A methionine on one of the target's helices sits in the middle of this site, ringed by binder side chains. The target is a helix-turn-helix domain protein from Runella slithyformis, and the binder is a nanobody (VHH), numbered sequentially along its chain.

Target sequence: MEDLSIKVRKLREVYGYSQESVAYQMGISQAAYSKKERGKTRFTFTCIETLAKVYELSFMELVSLSTQTLLIRAIEANKFDAAA

Starting design: QVKLQESGGGLVQPGESLTLSCAVSVRISSIPLMGWYRQAPGKQREMVASIRGDRPLDYLDSVKGRFTVSRDNTKNTVKLQMNSLKPEDTAIYYCNAVDIEDYDADNYWGQGTQVTVSS

In silico complex, binder last:
């Protein structure tokens, strides 16, 4: 069992996205998104579908793979090319 | 407690077909999301196919058009039809069920079934 709120927060931080940016992509307010990251509101299937698209993941991958696995894959995919 | 049991793996020649089945210990109508992963030696586990209710949701790009996932509520199983098998499809295939409640996802995994496509 993994906390989806923590998983999506860590993914957002690794991608360097603001809460406002993710909320915009989801079509909700930043305040509504902040509540989801803090575990105050439910993750509906539609919410998870949209979040998966933000991180270029399938729905299944977002919910079934561990946070560590997803973060490692994000880093290895070189999506966050920092100045070398 | 949800238990998953895969069956249908084996050794086949390139171009042949296999059907994997996953028997579920609870009514699968109570589990909205199920699917199949595979893992080859030395590689990361990858999602192959997923299904929500009786509607396929996603497929791995390399298996699109060859693999079909389905649910049979009457037999309480999820199936993966694998056609036109290739050596790169060789892996242990795992059934997965996900129960999502509020901020948590409860994952259930089978023990896996080996699929080997000779090279």
């Amino acid at each position: 069992m993994e906390d989806l709120s923590i998983k999506v927060r860590k993914l957002r931080e690794v991608y360097g996205y603001s809460q406002e940016s993710v909320a915009y992509q989801m079509g909700i307010s930043q305040a509504a998104y902040s509540k989801k990251e803090r575990g105050k509101t439910r993750f509906t299937f539609t919410c998870i579908e949209t979040l998966a698209k933000v991180y270029e993941l399938s729905f299944m991958e977002l919910v079934s793979l561990s946070t560590q696995t997803l973060l490692i894959r994000a880093i290895e995919a070189n999506k966050f090319d920092a100045a070398a | 407690q949800v238990k998953l049991q895969e069956s249908g793996g084996g050794l086949v020649q390139p171009g042949e077909s296999l059907t994997l089945s996953c028997a579920v210990s609870v009514r699968i109508s109570s589990i909205p999301l199920m699917g199949w992963y595979r893992q080859a030696p030395g590689k990361q586990r990858e999602m192959v196919a997923s299904i929500r209710g009786d509607r396929p949701l996603d497929y791995l790009d390399s298996v699109k058009g060859r693999f079909t996932v389905s649910r049979d509520n009457t037999k309480n199983t999820v199936k993966l039809q694998m056609n036109s098998l290739k050596p790169e499809d060789t892996a242990i295939y795992y059934c997965n069920a996900v129960d999502i409640e509020d901020y948590d996802a409860d994952n259930y995994w089978g023990q896996g079934t080996q699929v080997t496509v000779s090279s």

Every structure and effect on binding here is a computed best guess, and none has been measured.

That methionine is the target's Met60. At the start, the nanobody surrounds it with residues from its framework and its binding loops, CDR1, CDR2 and CDR3. CDR3 also reaches the target's N-terminus and its loop from Gly39 to Phe43. Each step makes a swap in the binder and is compared with the best design so far.

## Step 1: Ser50Leu

Problem: Is Ser50Leu, in CDR2, predicted to strengthen or weaken binding?

Solution: Predicted to weaken it, so serine stays. The small Ser50 rests against the target's Met60, whereas the leucine variant has no reliable pose. Leucine suits methionine chemically, but there may be too little room for it.

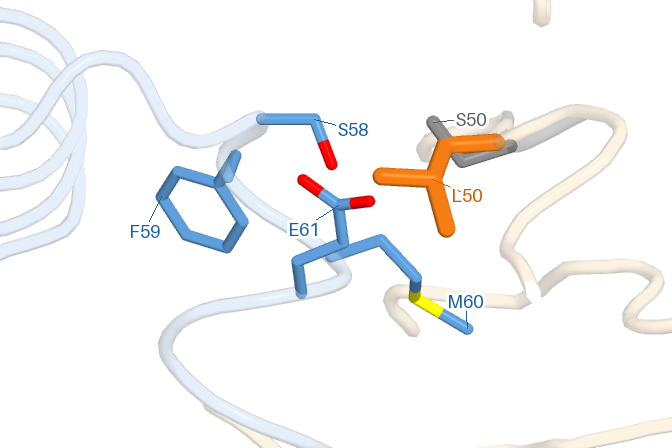
Ser50Leu laid onto the earlier pose near target Met60, with the old side chain gray, the new one orange and target residues blue. Only one of the repeated predictions is pictured each time, with dashes for its possible hydrogen bonds; the description keeps to bonds found in a majority of the models.

## Step 2: Asp58Gly

Problem: Explain whether Asp58Gly, in CDR2, gains or loses predicted affinity.

Solution: It loses predicted affinity and is dropped. Asp58 lies against the target's Ser58, and the glycine variant cannot be placed with confidence. Removing the side chain may cost that contact and loosen the binder's backbone.

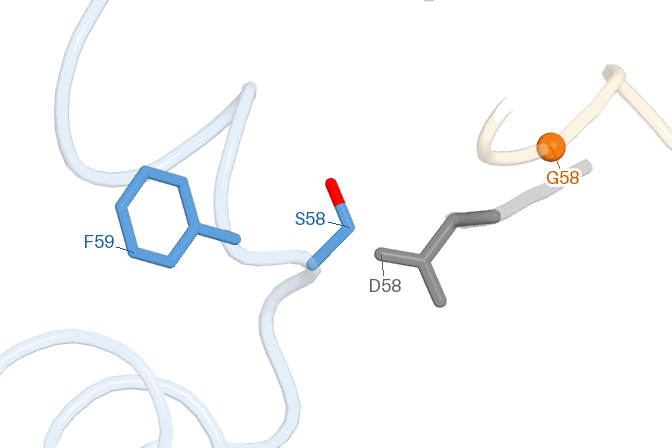
Asp58Gly with target Ser58 and Phe59.

## Step 3: Asp102Tyr

Problem: Could you assess whether Asp102Tyr, in CDR3, makes a better or a worse predicted binder?

Solution: Neither; it is predicted to stay comparable, and aspartate is kept. Asp102 touches the target's Arg42 and forms a backbone-to-backbone hydrogen bond with target Phe43. Such a bond needs no particular side chain, which might explain the tolerance, but the variant's pose is too uncertain to tell.

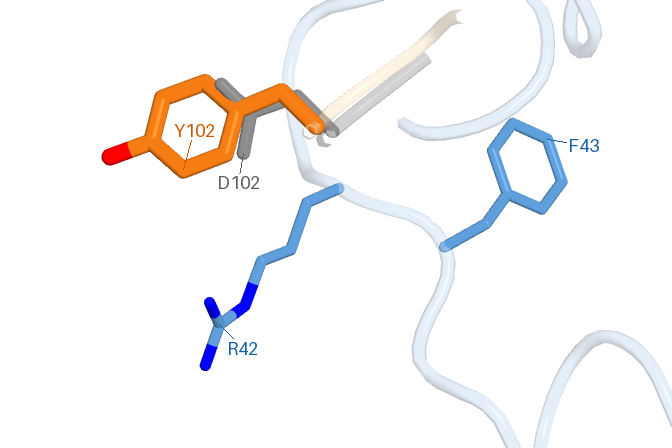
Asp102Tyr with target Arg42 and Phe43.

## Step 4: Asp102Trp

Problem: Is Asp102Trp likely to make the binder stickier?

Solution: No, likely unchanged, so Asp102 remains. An aromatic ring could in principle lie against the target's Arg42 in place of the acid, but again no dependable pose emerges. Neither ring offers a predicted advantage here.

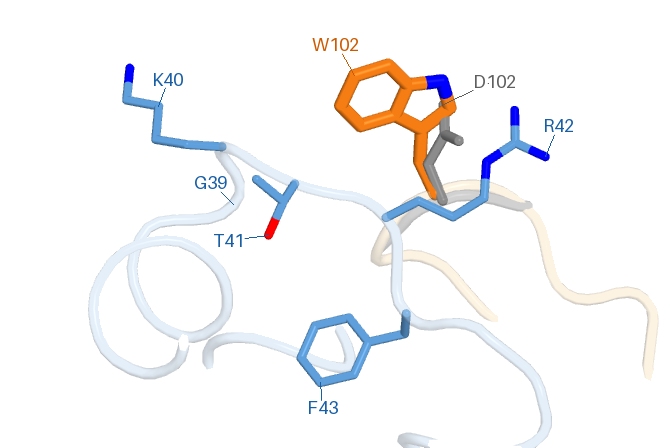
Asp102Trp beside the target loop from Gly39 to Phe43.

## Step 5: Gly35Arg

Problem: Is Gly35Arg, in CDR1, predicted to strengthen or weaken binding?

Solution: Predicted to weaken it, and glycine stays. Gly35 only grazes the target's Met60, and with arginine the complex is poorly defined. A long, charged side chain probably intrudes on space the methionine needs.

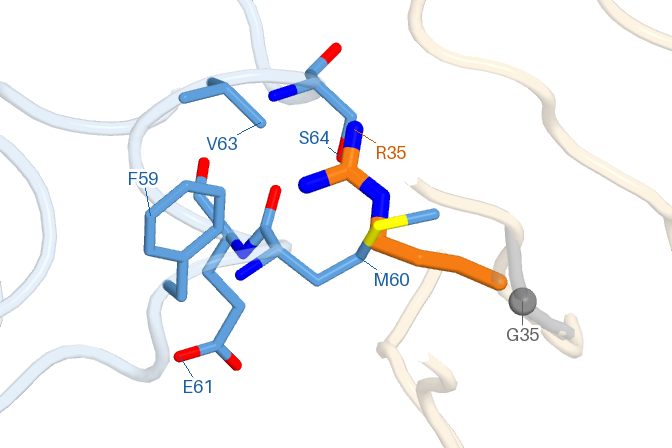
Gly35Arg laid onto the earlier pose near target Phe59, Met60 and Val63.

## Step 6: Asn96Asp

Problem: Explain whether Asn96Asp, in CDR3, gains or loses computed affinity.

Solution: It loses computed affinity and is set aside. Asn96 sits against the target's Met60; the variant gives no trustworthy pose. Aspartate has nearly the same shape, so the likely cost is a negative charge beside a nonpolar side chain.

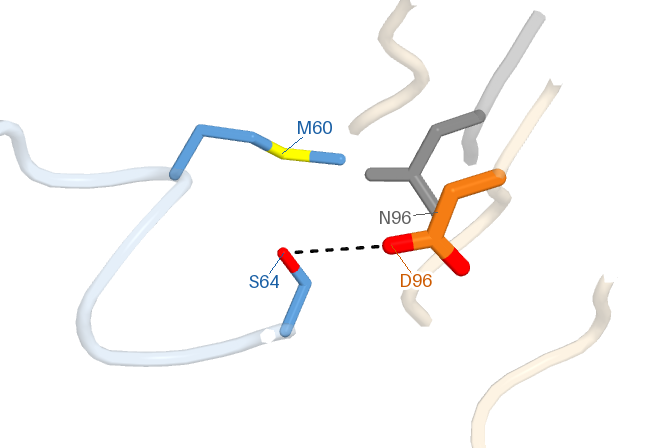
Asn96Asp with target Met60 and Ser64.

## Step 7: Asn107Tyr

Problem: Does Asn107Tyr, in CDR3, turn this into a better or a worse predicted binder?

Solution: A worse predicted binder, so asparagine is retained. Asn107 hydrogen-bonds to the backbone of the target's Val63 and leans on target Ser64. The tyrosine variant's placement is uncertain, but its longer side chain seems unlikely to reproduce the short amide's bond.

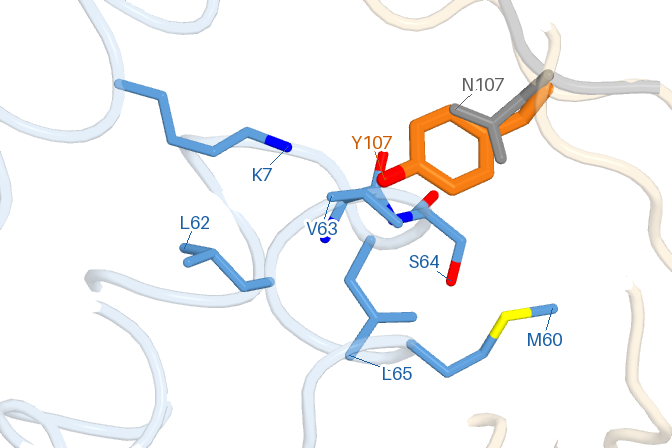
Asn107Tyr laid onto the earlier pose near target Val63 and Ser64.

## Step 8: Leu33Ala

Problem: Is Leu33Ala, in CDR1, likely to make the binder stickier?

Solution: No, likely unchanged, and leucine stays. Leu33 covers the target's Phe59 and Met60, while alanine reaches only Met60. Elsewhere, binder Tyr37 leaves Met60, binder Met47 leaves target Glu61, and binder Arg45 loses its backbone hydrogen bond to target Arg73. The contacts do not explain why these losses cost so little.

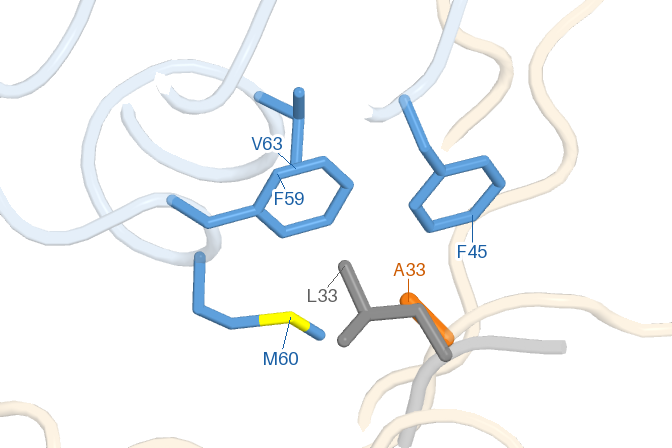
Leu33Ala with target Phe45, Phe59, Met60 and Val63.

## Step 9: Ser50Ile

Problem: Is Ser50Ile predicted to strengthen or weaken binding?

Solution: Predicted to weaken it, so serine stays. As with leucine, serine's contact with the target's Met60 gives way to an unresolved pose. That both larger hydrophobic residues fare worse suggests a tight space.

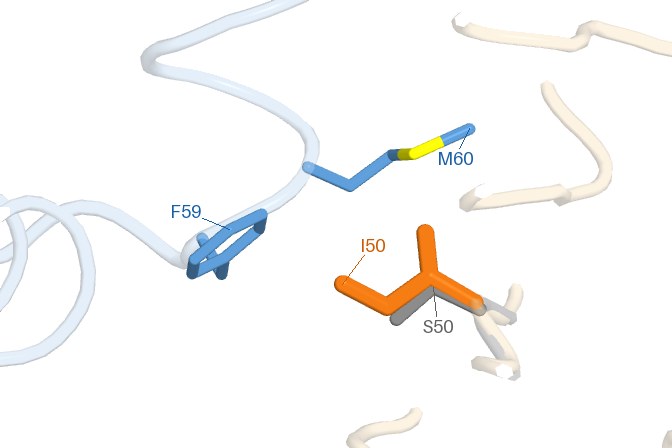
Ser50Ile laid onto the earlier pose near target Phe59 and Met60.

## Step 10: Pro32Asp

Problem: Explain whether Pro32Asp, in CDR1, gains or loses predicted affinity.

Solution: It gains predicted affinity and becomes the best design so far. Pro32 lies against the target's Phe45, but Asp32 makes no lasting target contact. Farther away, binder Gln44 gains a hydrogen bond to target Glu76, and binder Ala105 meets target Val63. The benefit seems indirect: replacing a rigid proline may let the nanobody settle differently.

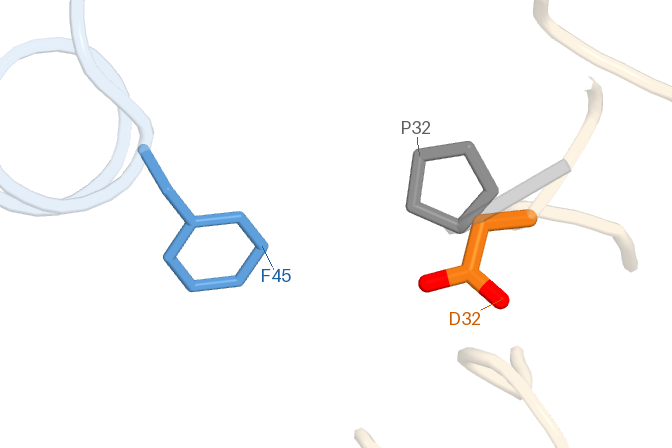
Pro32Asp with target Phe45.

## Step 11: Val98Leu

Problem: Could you assess whether Val98Leu, in CDR3, makes a better or a worse predicted binder?

Solution: A far worse predicted binder, so valine is kept. Val98 nestles among the target's Met60, Val63 and Ser64, and with leucine no convincing pose is found. Both are hydrophobic, so leucine's extra length and different branching probably spoil a close fit.

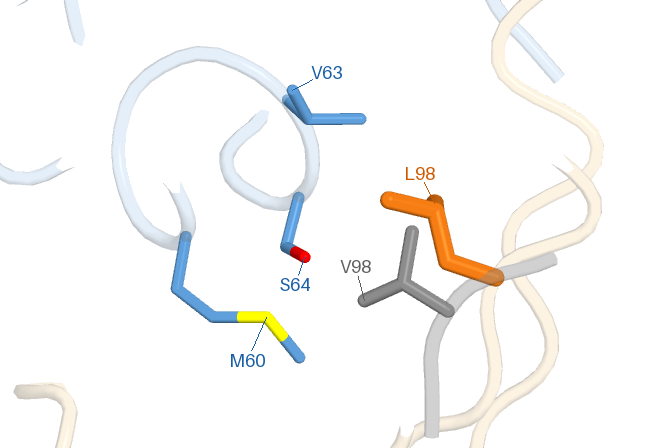
Val98Leu with target Met60, Val63 and Ser64.

## Step 12: Ile100Gln

Problem: Is Ile100Gln, in CDR3, likely to make the binder stickier?

Solution: No, likely much less sticky, and it is discarded. Ile100 sits on a hydrophobic patch formed by the target's Ile48, Phe59 and Val63. The glutamine variant cannot be positioned reliably; presumably its amide would give up water here and find few polar partners.

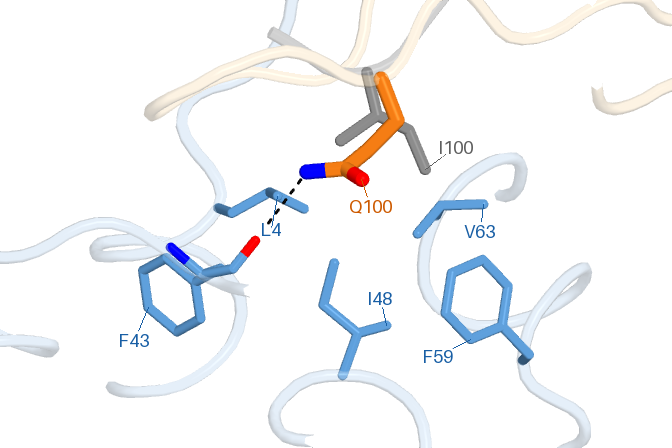
Ile100Gln with target Ile48, Phe59 and Val63.

## Step 13: Arg52Ser

Problem: Is Arg52Ser, in CDR2, predicted to strengthen or weaken binding?

Solution: Predicted to weaken it, so arginine stays. Arg52 lies against the target's Phe45, and arginine's long chain and flat, charged tip both suit an aromatic ring. Serine is probably too short to substitute, though its pose remains unclear.

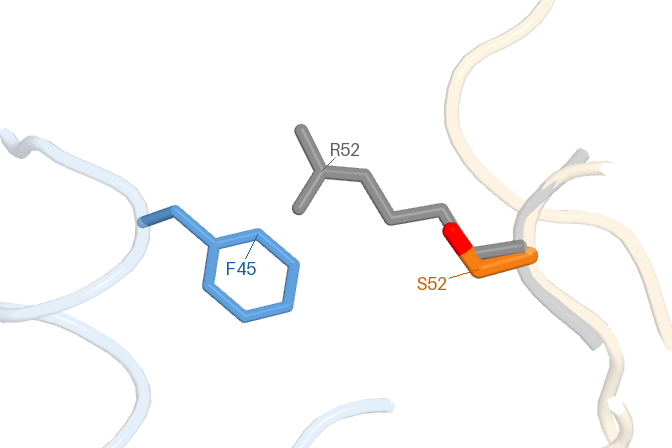
Arg52Ser with target Phe45.

## Step 14: Gly35Gln

Problem: Explain whether Gly35Gln gains or loses modelled affinity.

Solution: It loses a great deal of modelled affinity, and glycine remains. Glycine's faint brush with the target's Met60 again gives way to an ill-defined complex. Since neutral glutamine fares poorly as well as arginine, bulk is a likelier cause than charge.

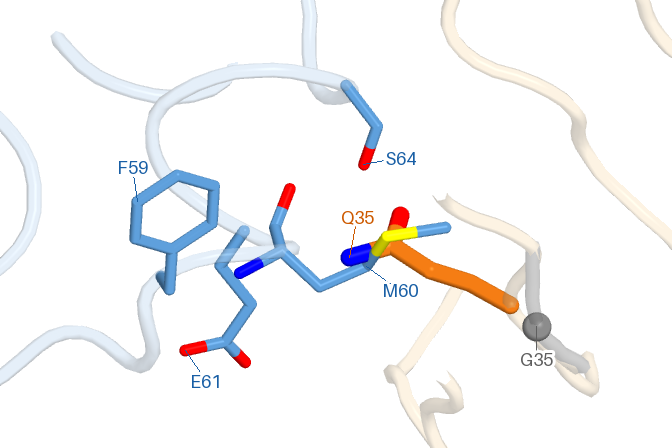
Gly35Gln laid onto the earlier pose near target Phe59, Met60 and Ser64.

## Step 15: Asn107Gln

Problem: Does Asn107Gln turn this into a better or a worse predicted binder?

Solution: A far worse predicted binder, so Asn107 is retained. Glutamine keeps the amide with which asparagine bonds to the backbone of target Val63, but holds it farther out, and no secure pose results. Together with the tyrosine result, this suggests that reach matters here.

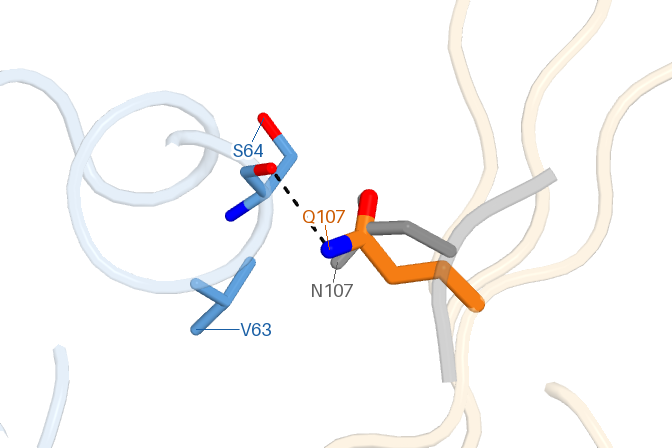
Asn107Gln with target Val63 and Ser64.

## Step 16: Tyr103Asn

Problem: Is Tyr103Asn, in CDR3, likely to make the binder stickier?

Solution: Yes, likely much stickier, and it joins Asp32 in the best design so far. Tyr103 lies along the target's loop from Gly39 to Arg42, its backbone bonded to that of target Leu4. Asn103 keeps that bond, touches target Arg42 and Phe43, and adds hydrogen bonds to the backbone of target Thr41 and Phe43.

An amide can both donate and accept hydrogen bonds, which suits an exposed loop backbone. That apparently outweighs losses elsewhere: binder Tyr37 and Asn96 no longer press on target Met60, nor binder Ile100 on target Ile48.

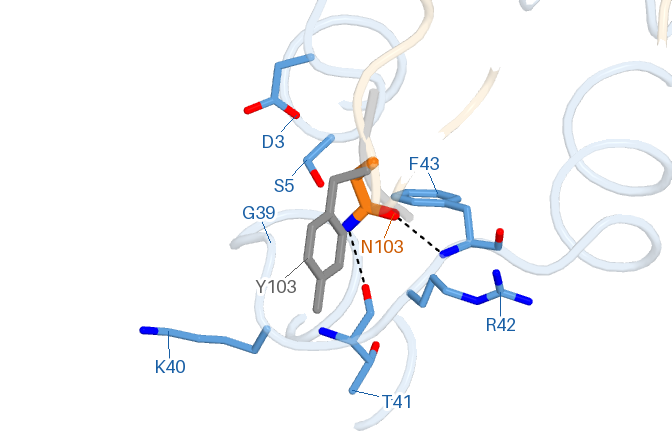
Tyr103Asn with target Thr41, Arg42 and Phe43.

## Step 17: Asp104Leu

Problem: Is Asp104Leu, in CDR3, predicted to strengthen or weaken binding?

Solution: Predicted to strengthen it, and the swap is carried forward. Asp104 touches the target's Met1 but holds its negative charge close to target Asp3. Leucine rests against both. Relief of that repulsion, plus a nonpolar partner for Met1, plausibly explains the gain, even though binder Tyr37 loses its hydrogen bond to the backbone of target Met60.

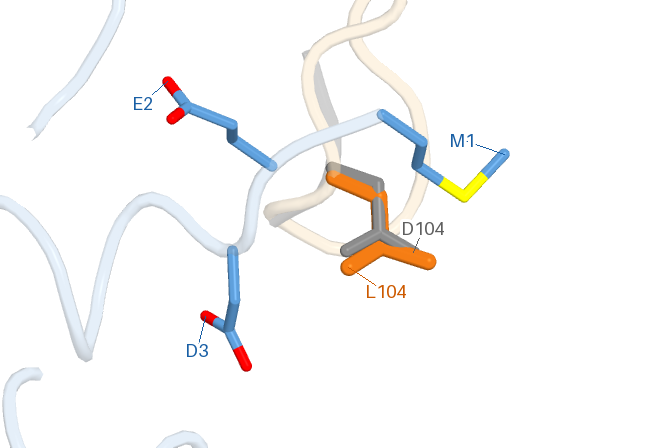
Asp104Leu with target Met1, Glu2 and Asp3.

## Step 18: Asn103Phe

Problem: Explain whether Asn103Phe gains or loses predicted affinity.

Solution: It loses much predicted affinity, so asparagine stays. Phenylalanine keeps the backbone bond to target Leu4 and touches target Gly39 and Phe43, but the hydrogen bonds to target Thr41 and Phe43 vanish. Binder Asn107 also loses a bond to the backbone of target Ser64.

The packing that binder Tyr37, Asn96 and Ile100 lost in step 16 returns without rescuing the design. Both aromatic residues trail asparagine, which points to its hydrogen bonds as the important feature.

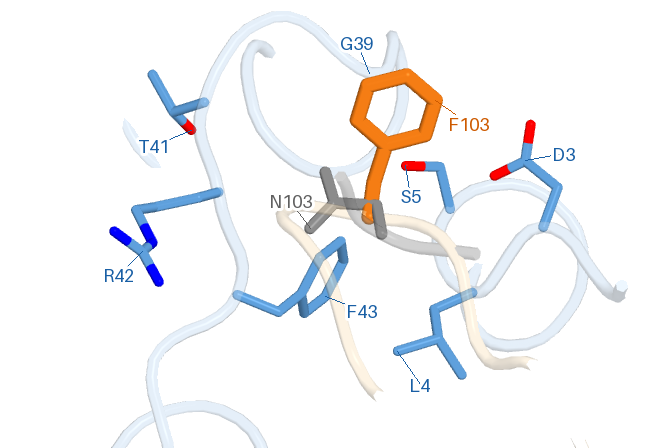
Asn103Phe with target Gly39, Thr41, Arg42 and Phe43.

## Step 19: Ala105Leu

Problem: Could you assess whether Ala105Leu, in CDR3, makes a better or a worse predicted binder?

Solution: A better predicted binder, and the swap is kept. Ala105 pairs its backbone with that of target Glu2 and touches target Leu4. Leucine does both and also reaches target Val63, which alanine by now no longer contacts. Filling this hydrophobic gap seems to outweigh the loss of binder Leu57's contact with target Phe45 and binder Asn107's bond to the backbone of target Ser64.

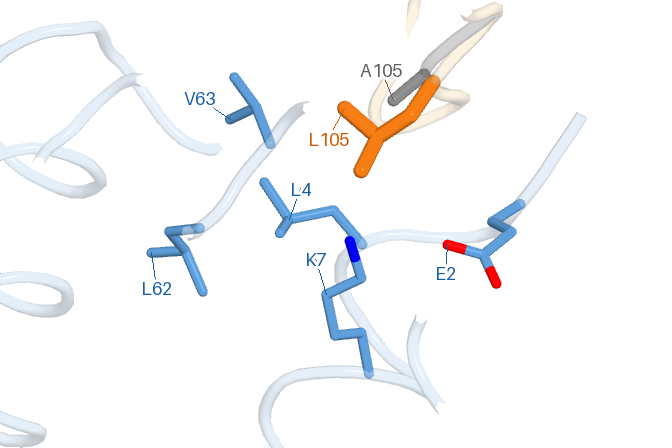
Ala105Leu with target Glu2, Leu4 and Val63.

## What this target wants

The overall best design carries Pro32Asp, Tyr103Asn, Asp104Leu and Ala105Leu. Its interface is confidently modelled, and it is predicted to bind far better than the starting design.

Final design: QVKLQESGGGLVQPGESLTLSCAVSVRISSIDLMGWYRQAPGKQREMVASIRGDRPLDYLDSVKGRFTVSRDNTKNTVKLQMNSLKPEDTAIYYCNAVDIEDNLLDNYWGQGTQVTVSS

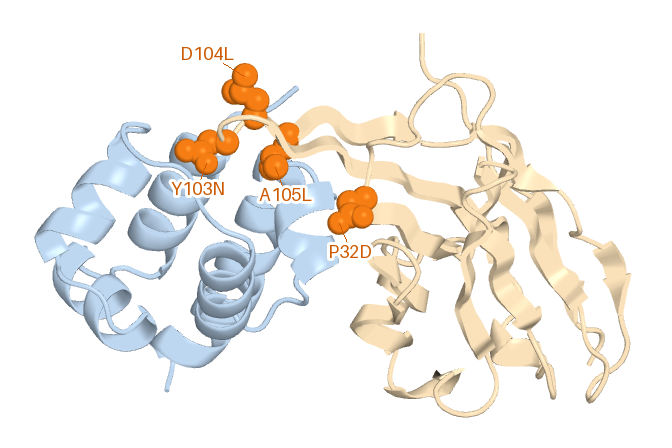
The whole final complex, with the target pale blue, the binder pale orange and the side chains that differ from the start as orange spheres.

Around the target's Met60 and Val63, the predictions favor a close fit. The binder does best with glycine at 35, serine at 50, valine at 98, hydrophobic isoleucine at 100 and the short amide of asparagine at 107. They also favor keeping binder Arg52 against target Phe45, along with binder Asp58 and neutral Asn96. The framework supplies further contacts through Tyr37, Gln44, Arg45, Met47 and Trp109, none of which is varied here.

Along CDR3, the predictions favor asparagine at 103 to hydrogen-bond with the target's loop backbone, and leucines at 104 and 105 to cover the target's N-terminus and reach its Val63. Binder positions 33 and 102 appear more forgiving, although Asp102 ends up in a salt bridge with target Arg42. Aspartate is preferred to proline at 32, apparently indirectly.

The predictions argue against added bulk at binder positions 35, 50, 98 and 107, a polar amide at 100, an aromatic ring at 103, and negative charge at 96 or 104, beside the target's Met60 and Asp3 respectively.